# Side-chain replacements in a minibinder against a Novosphingobium head-tail adaptor

The target was a head-tail adaptor from an unclassified Novosphingobium, possibly a single domain of the protein. The binder had 65 residues.

Target sequence: MIAGRLTMRAAIERNEATGSDAWNAPAAPVFVSIGEPVACFIWSEKAADLVDGGKNAETETYRALFALAAPIQPRDVITTVKNRAGVEVLPGRIEIMGPIQRKHTHLECNLRRIS

Starting binder sequence: GKNWNVYMGGMTFSFRADDQDALLEALEAVEDIEDEDEERAVFIEALKKRSPDNPIEVLVPAEDN

Predicted structure:
């Protein structure tokens, strides 16, 4: 197997909650795995020229490349990211943000750490 | 440019880039490499070739003991 640009594997869950409870309130979230880990590559960007008003000292934005066929949707949650050796490389839960941009060879999107 | 943090070959690297082309070029350079140590070495070399004046900082993973 050729190691490509997408050297990471992300385990992804999706909220499958539907409808409302007996009192017509929104149902509690029910996150369910969407299948096999998805090929990706995730990195972070820090802007050094920011911050006021009680934010952290920097703005950190996560971005990802995904395989074109990846079945991701906005609001999906990445629960585990492993490299090719199977080592977890990003802690915590990370939300896939829309829009998901389709490029020629891959999908590209922003991510947000949920914690 | 921006400071970028990228995990590659068991280590996290911090480097400066104006856009993601430096990252994509370095990723292309390691596309066929399966060995983690070789992948890391080639990735770093590709980043240095692209941006020889910018420091590449190796960030040690958080203490796990």
């Amino acid at each position: 197997m050729i190691a490509g640009r997408l050297t990471m594997r992300a385990a992804i869950e999706r909220n499958e909650a539907t409808g409302s409870d007996a009192w017509n309130a929104p149902a509690a979230p029910v996150f369910v795995s969407i299948g096999e880990p998805v090929a990706c590559f995730i990195w972070s960007e820090k802007a050094a020229d920011l911050v006021d008003g009680g934010k952290n000292a920097e703005t950190e934005t996560y971005r990802a490349l995904f395989a074109l066929a990846a079945p991701i949707q906005p609001r999906d949650v990445i629960t585990t990211v492993k490299n090719r050796a199977g080592v977890e490389v990003l802690p915590g839960r990370i939300e896939i943000m829309g829009p998901i941009q389709r490029k020629h060879t891959h999908l590209e999107c922003n991510l947000r750490r949920i914690s | 440019g921006k400071n970028w943090n990228v995990y590659m070959g068991g280590m996290t690297f911090s480097f400066r880039a104006d856009d993601q082309d430096a990252l994509l070029e370095a990723l292309e350079a390691v596309e066929d490499i399966e060995d983690e140590d070789e992948e890391r070495a080639v990735f770093i070399e590709a980043l240095k070739k692209r941006s020889p004046d910018n420091p590449i900082e190796v960030l040690v993973p958080a203490e796990d003991n």

The target site comprised a strand running through Phe41 to Lys46, neighboring strands, a helical segment containing Arg5, and a loop containing Asn83 and Arg84. All structures and binding changes were computed for each variant, and none was measured. Each variant carried one binder replacement and was compared with the parent, the best design up to that point.

## The binder's first strand

What Tyr7Pro did to predicted binding was strengthen it. The starting design had no reliable placement on the target, whereas Pro7 rested against target Trp43. Proline's nonpolar ring suits an aromatic face, although tyrosine's contacts were unavailable for comparison. This variant became the parent.

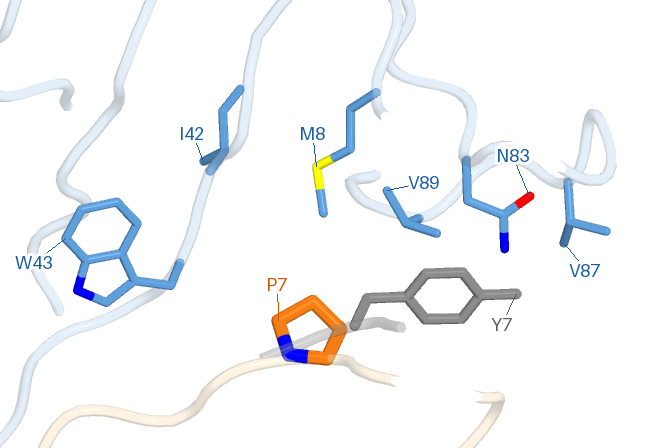
Tyr7Pro near target Met8, Trp43 and Val89, with the old side chain gray, the new one orange and target residues blue. In every panel, a dashed line is a polar contact in that particular model; the text counts only contacts that most of the models share.

Introducing Trp4Phe gave an improvement in modelled binding. Both rings lay against target Trp43 and Glu45, but phenylalanine lacked tryptophan's hydrogen bond to Glu45. Elsewhere, binder Gln20 gained contact with Trp43, and binder Glu31 reached target Met1 and formed a salt bridge with Arg5. The smaller ring may have let the binder settle more closely. Phe4 was carried forward.

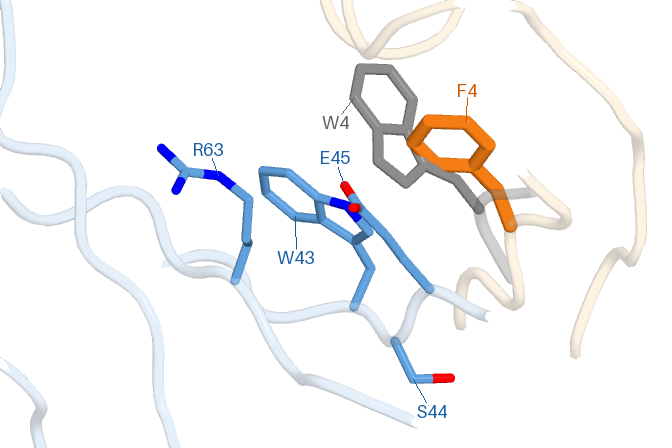
Trp4Phe beside target Trp43, Ser44 and Glu45.

## The first helix

Engineered into the parent, Leu27Val greatly loosened predicted binding. Valine still touched target Arg5 and Phe41, but the surrounding contacts rearranged. Despite gains elsewhere, binder Val6 left target Trp43 and binder Glu31 lost its salt bridge to Arg5. A shorter, beta-branched side chain probably fitted this helical position less well.

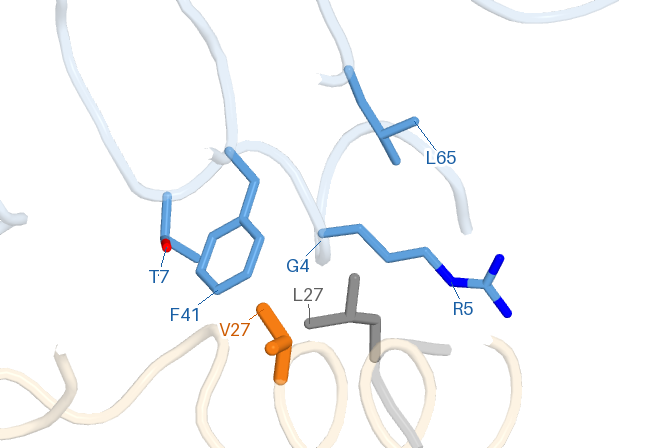
Leu27Val beside target Arg5, Phe41 and Leu65.

Glu28Trp probably impaired binding, according to the prediction. Glutamate both leaned on target Arg5 and paired with its positive charge. Tryptophan kept the contact but could not form the salt bridge, which suggested that the charge mattered.

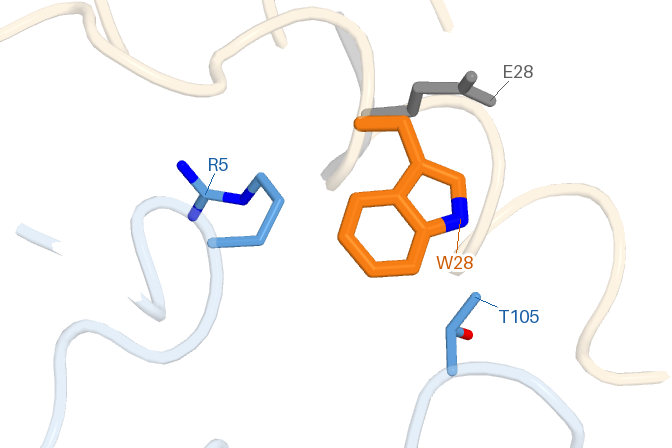
Glu28Trp near target Arg5 and Thr105.

Leu23Phe was expected to weaken binding. Leucine sat against target Trp43, and phenylalanine reached Phe41 as well. New hydrogen bonds appeared elsewhere, but binder Val6 lost target Trp43, binder Gln20 lost its hydrogen bond to target Arg63, and binder Glu31 left target Met1. The ring may have crowded its neighbors.

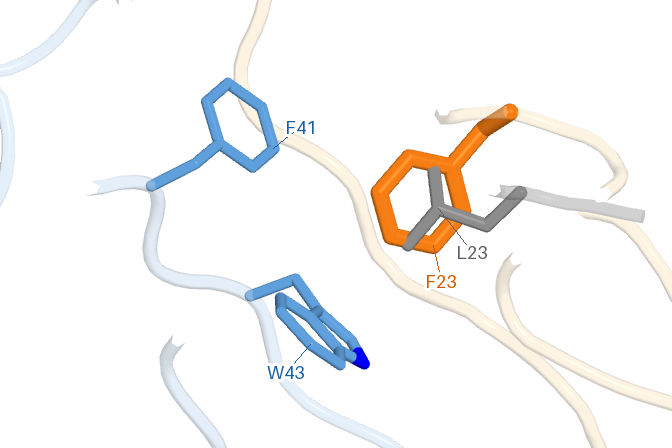
Leu23Phe beside target Phe41 and Trp43.

## The amino terminus and second helix

The predicted effect of Gly1Ser was to strengthen binding. Both residues made the same backbone hydrogen bond with target Ala48, so the contacts did not explain the gain. Ser1 joined Phe4 and Pro7 in the parent.

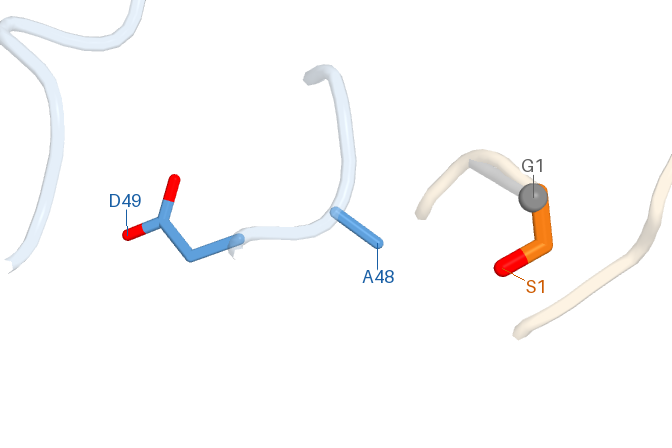
Gly1Ser near target Ala48 and Asp49.

Introducing Glu39Asp into the second helix brought a steep decline in computed binding. Glutamate formed a salt bridge with target Arg84, whereas aspartate made no lasting target contact. The backbone hydrogen bond from binder Ile33 to Arg84 also disappeared. Aspartate has the same charge but one fewer methylene group, so reach was the likely limitation.

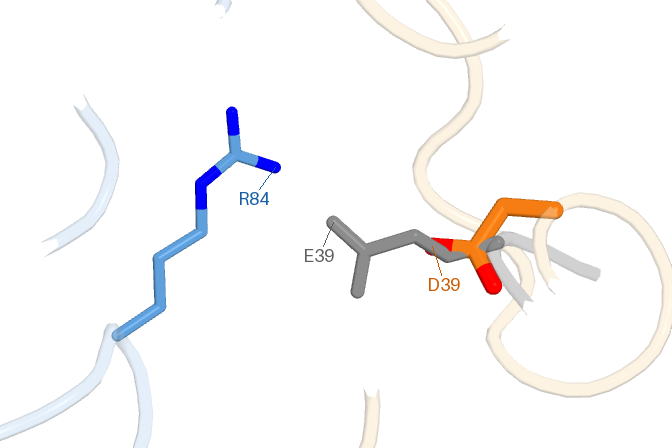
Glu39Asp near target Arg84.

## Around target Phe41 and Trp43

Placed in the parent's first strand, Met8Gln sharply loosened modelled binding. Both side chains lay against target Phe41. Glutamine is similar in length, but its polar amide was probably a poorer partner for the aromatic ring than methionine's greasy thioether.

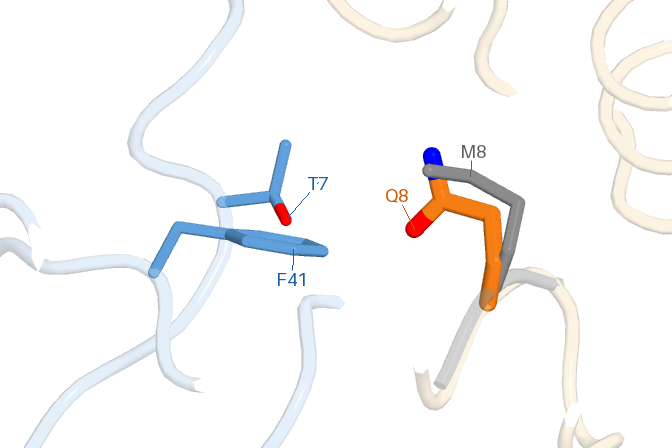
Met8Gln beside target Thr7 and Phe41.

Phe13Leu, in the second strand, probably improved binding as modelled. Neither residue touched the target consistently, leaving the gain unexplained by contacts. An effect on the binder's own packing was possible. Leu13 was retained in the new parent.

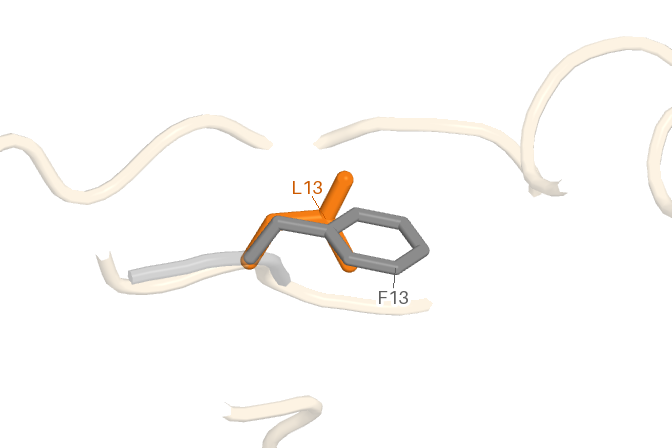
Phe13Leu, with no target residue close enough to be drawn.

Leu23Phe, repeated in the parent that now carried Ser1 and Leu13, was expected to weaken binding greatly. The ring again added target Phe41 to leucine's contact with Trp43, and binder Val6 again lost Trp43. Binder Glu31 also lost its hydrogen bond to target Met1 and its salt bridge to Arg5. In both backgrounds, extra bulk appeared to displace useful contacts.

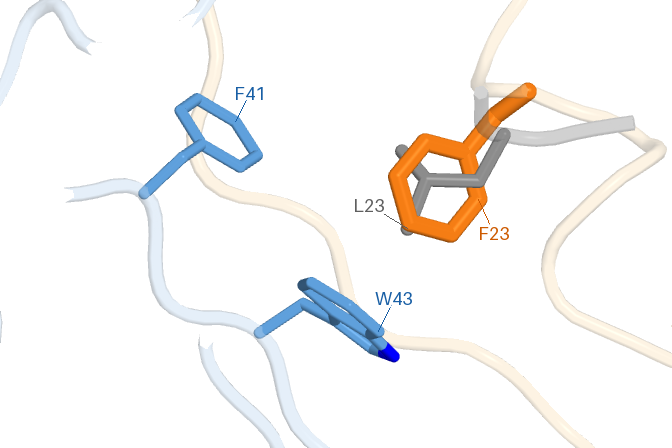
Leu23Phe in the later parent, beside target Phe41 and Trp43.

What Gly10Ala did to predicted binding was weaken it severely. Glycine, in the loop after the first strand, only grazed target Asn83, and alanine made no persistent contact. Binder Val6 and Met8 lost target Trp43 and Phe41, respectively. The turn may require backbone angles available to glycine to position that strand.

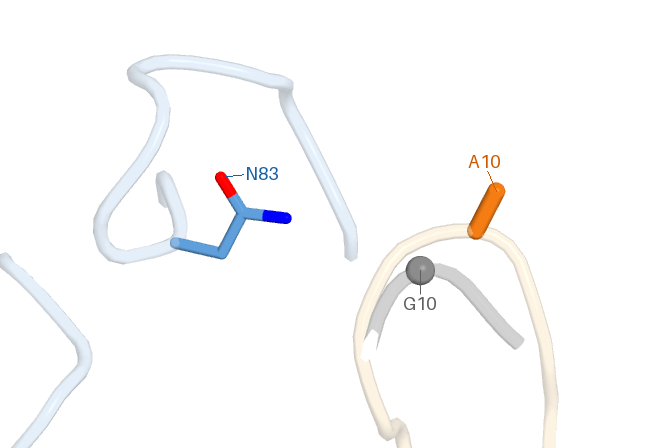
Gly10Ala near target Asn83.

Introducing Val6Arg produced a large decline in expected binding. Valine, in the first strand, nestled against both target Phe41 and Trp43, while the arginine variant could not be placed reliably. A long, charged side chain was presumably ill suited to this compact hydrophobic position.

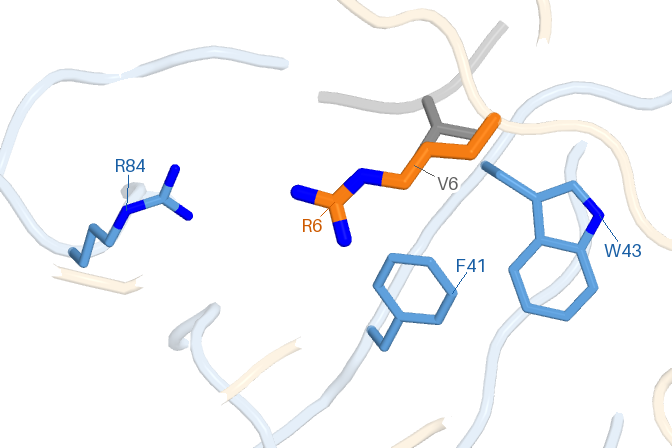
Val6Arg near target Phe41, Trp43 and Arg84.

## Loops and the strand edge

Built into the loop after the parent's first helix, Glu31Ser loosened predicted binding. Glutamate touched target Met1 and Gly4, hydrogen-bonded to the Met1 backbone and formed a salt bridge with Arg5. Serine kept only Gly4, and binder Glu28 also lost its close packing with Arg5. Both length and charge seemed useful here.

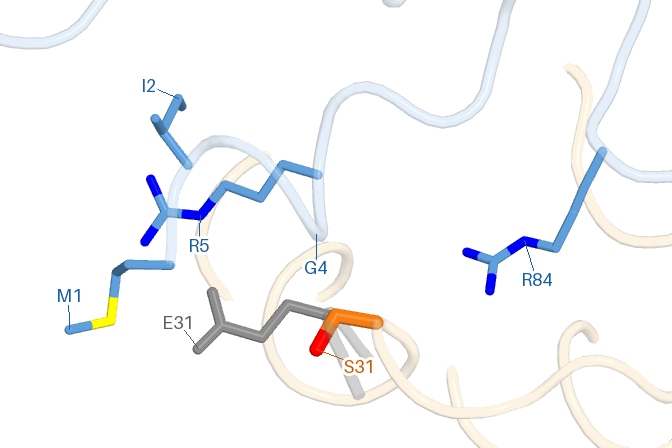
Glu31Ser beside target Met1, Gly4 and Arg5.

Ser51Tyr probably made little difference to computed binding. Neither side chain at this loop position stayed in contact with the target, consistent with the added ring having no partner there. Ser51 was kept.

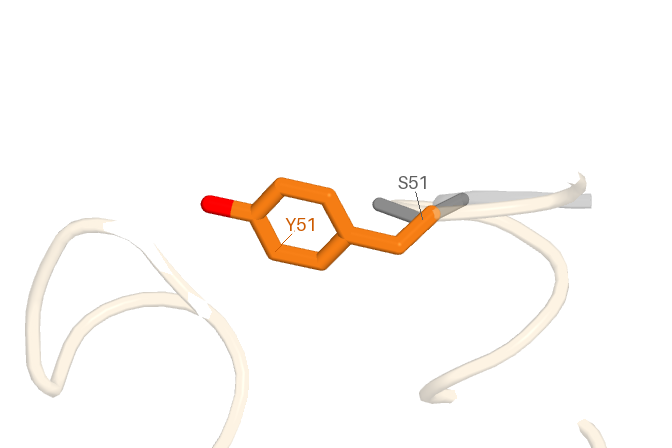
Ser51Tyr, with no target residue near enough to be shown.

Asn3Leu was expected to leave binding about as it was. Both residues, in the first strand, formed a backbone hydrogen bond with target Lys46, and leucine also brushed against that lysine. The backbone pairing apparently mattered more than the side chain. Asn3 was kept.

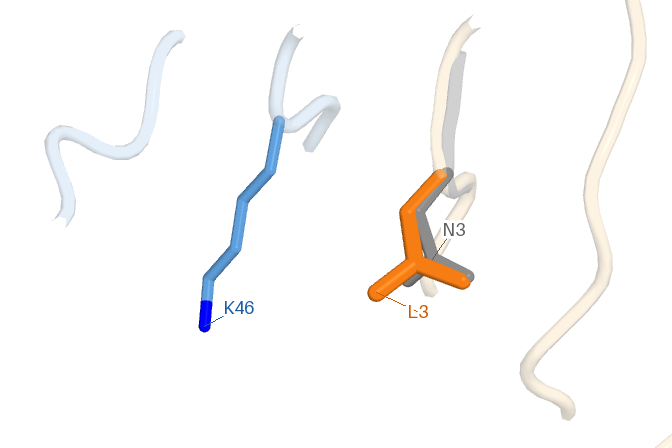
Asn3Leu beside target Lys46.

## The first helix and its following loop

The modelled effect of Gln20Asn was a major weakening of binding. Glutamine lay against target Trp43 and hydrogen-bonded to Arg63 and Glu108. Asparagine retained only the Glu108 bond, and binder Glu31 lost its contacts with target Met1. The shorter amide evidently could not span all three partners.

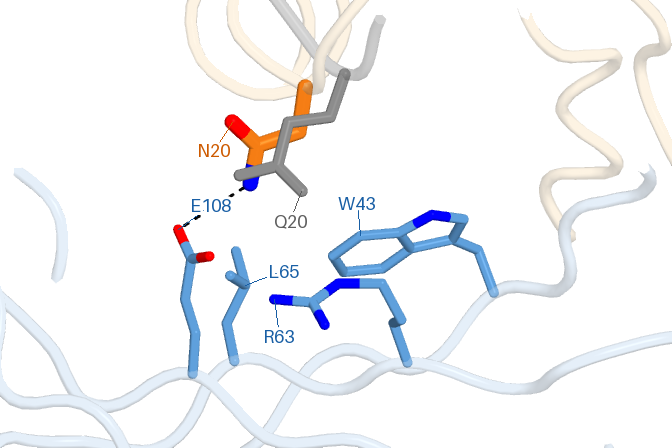
Gln20Asn among target Trp43, Arg63 and Glu108.

Introducing Leu27Phe led to a large fall in predicted binding. Phenylalanine added target Ile2 and Leu65 to leucine's contacts with Arg5 and Phe41, and further contacts formed nearby. However, binder Met8, Gln20 and Glu28 lost their packing against target Phe41, Trp43 and Arg5, respectively. Together with the valine result, this suggested a space matched to leucine's size and shape.

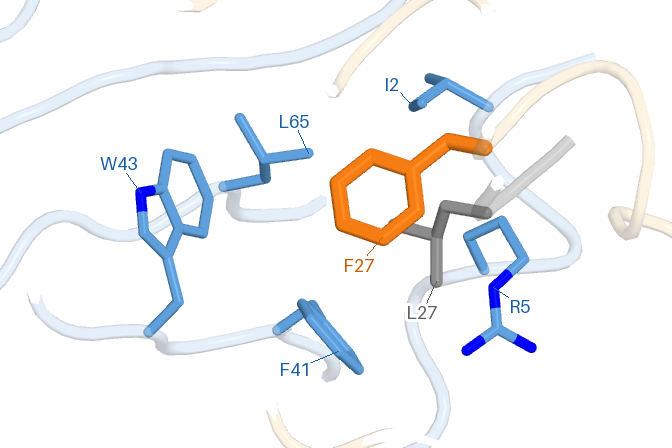
Leu27Phe among target Ile2, Arg5, Phe41 and Leu65.

Engineered into the parent, Glu34Tyr greatly loosened expected binding. Glutamate in this loop made only glancing contact with target Arg84, yet the tyrosine variant had no dependable bound arrangement. So slight a contact did not explain the loss, though removing negative charge near an arginine may have contributed.

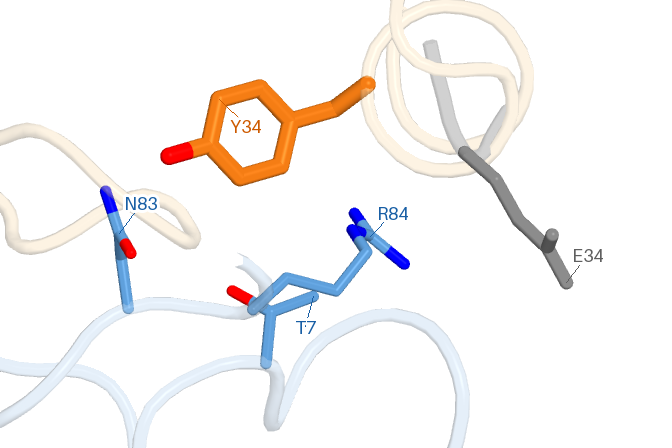
Glu34Tyr, laid onto the parent's pose, near target Thr7, Asn83 and Arg84.

## The resulting interface

The best design combined Gly1Ser, Trp4Phe, Tyr7Pro and Phe13Leu. Its predicted binding was far better than that of the starting design, and its interface was modelled with confidence.

Final binder sequence: SKNFNVPMGGMTLSFRADDQDALLEALEAVEDIEDEDEERAVFIEALKKRSPDNPIEVLVPAEDN

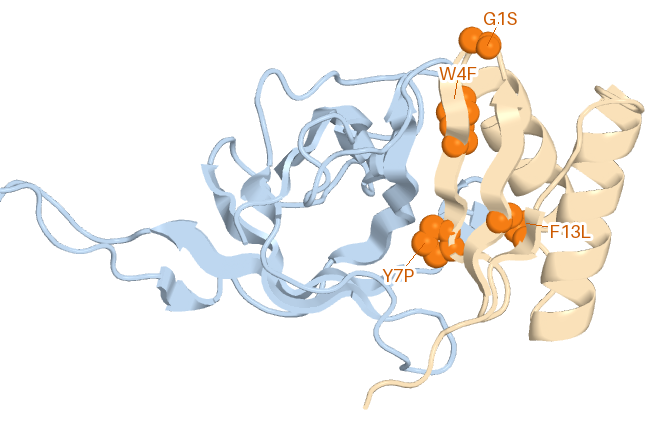
The final complex, with the target pale blue, the binder pale orange and side chains that differ from the start as orange spheres.

The predictions favored a binder strand paired through the backbones of Asn3 and Asn5 with target Lys46 and Ser44. Target Phe41 and Trp43 formed the hydrophobic center, covered by binder Phe4, Val6, Pro7 and Met8 from the strand and Leu23 and Leu27 from the helix. These positions called for closely fitting nonpolar side chains. Binder Gly10 appeared to support the arrangement, while Ser1 and Leu13 were preferred for reasons the contacts did not reveal.

Around that center, the predictions favored long polar side chains: binder Glu28 and Glu31 for target Arg5, binder Glu39 for target Arg84, and binder Gln20 for target Arg63 and Glu108. They also favored keeping binder Glu34. They argued against shortening these side chains or removing their charges, placing polar groups at binder positions 6 and 8, and exchanging the leucines at 23 and 27 for phenylalanine, even when the larger ring touched more of the target.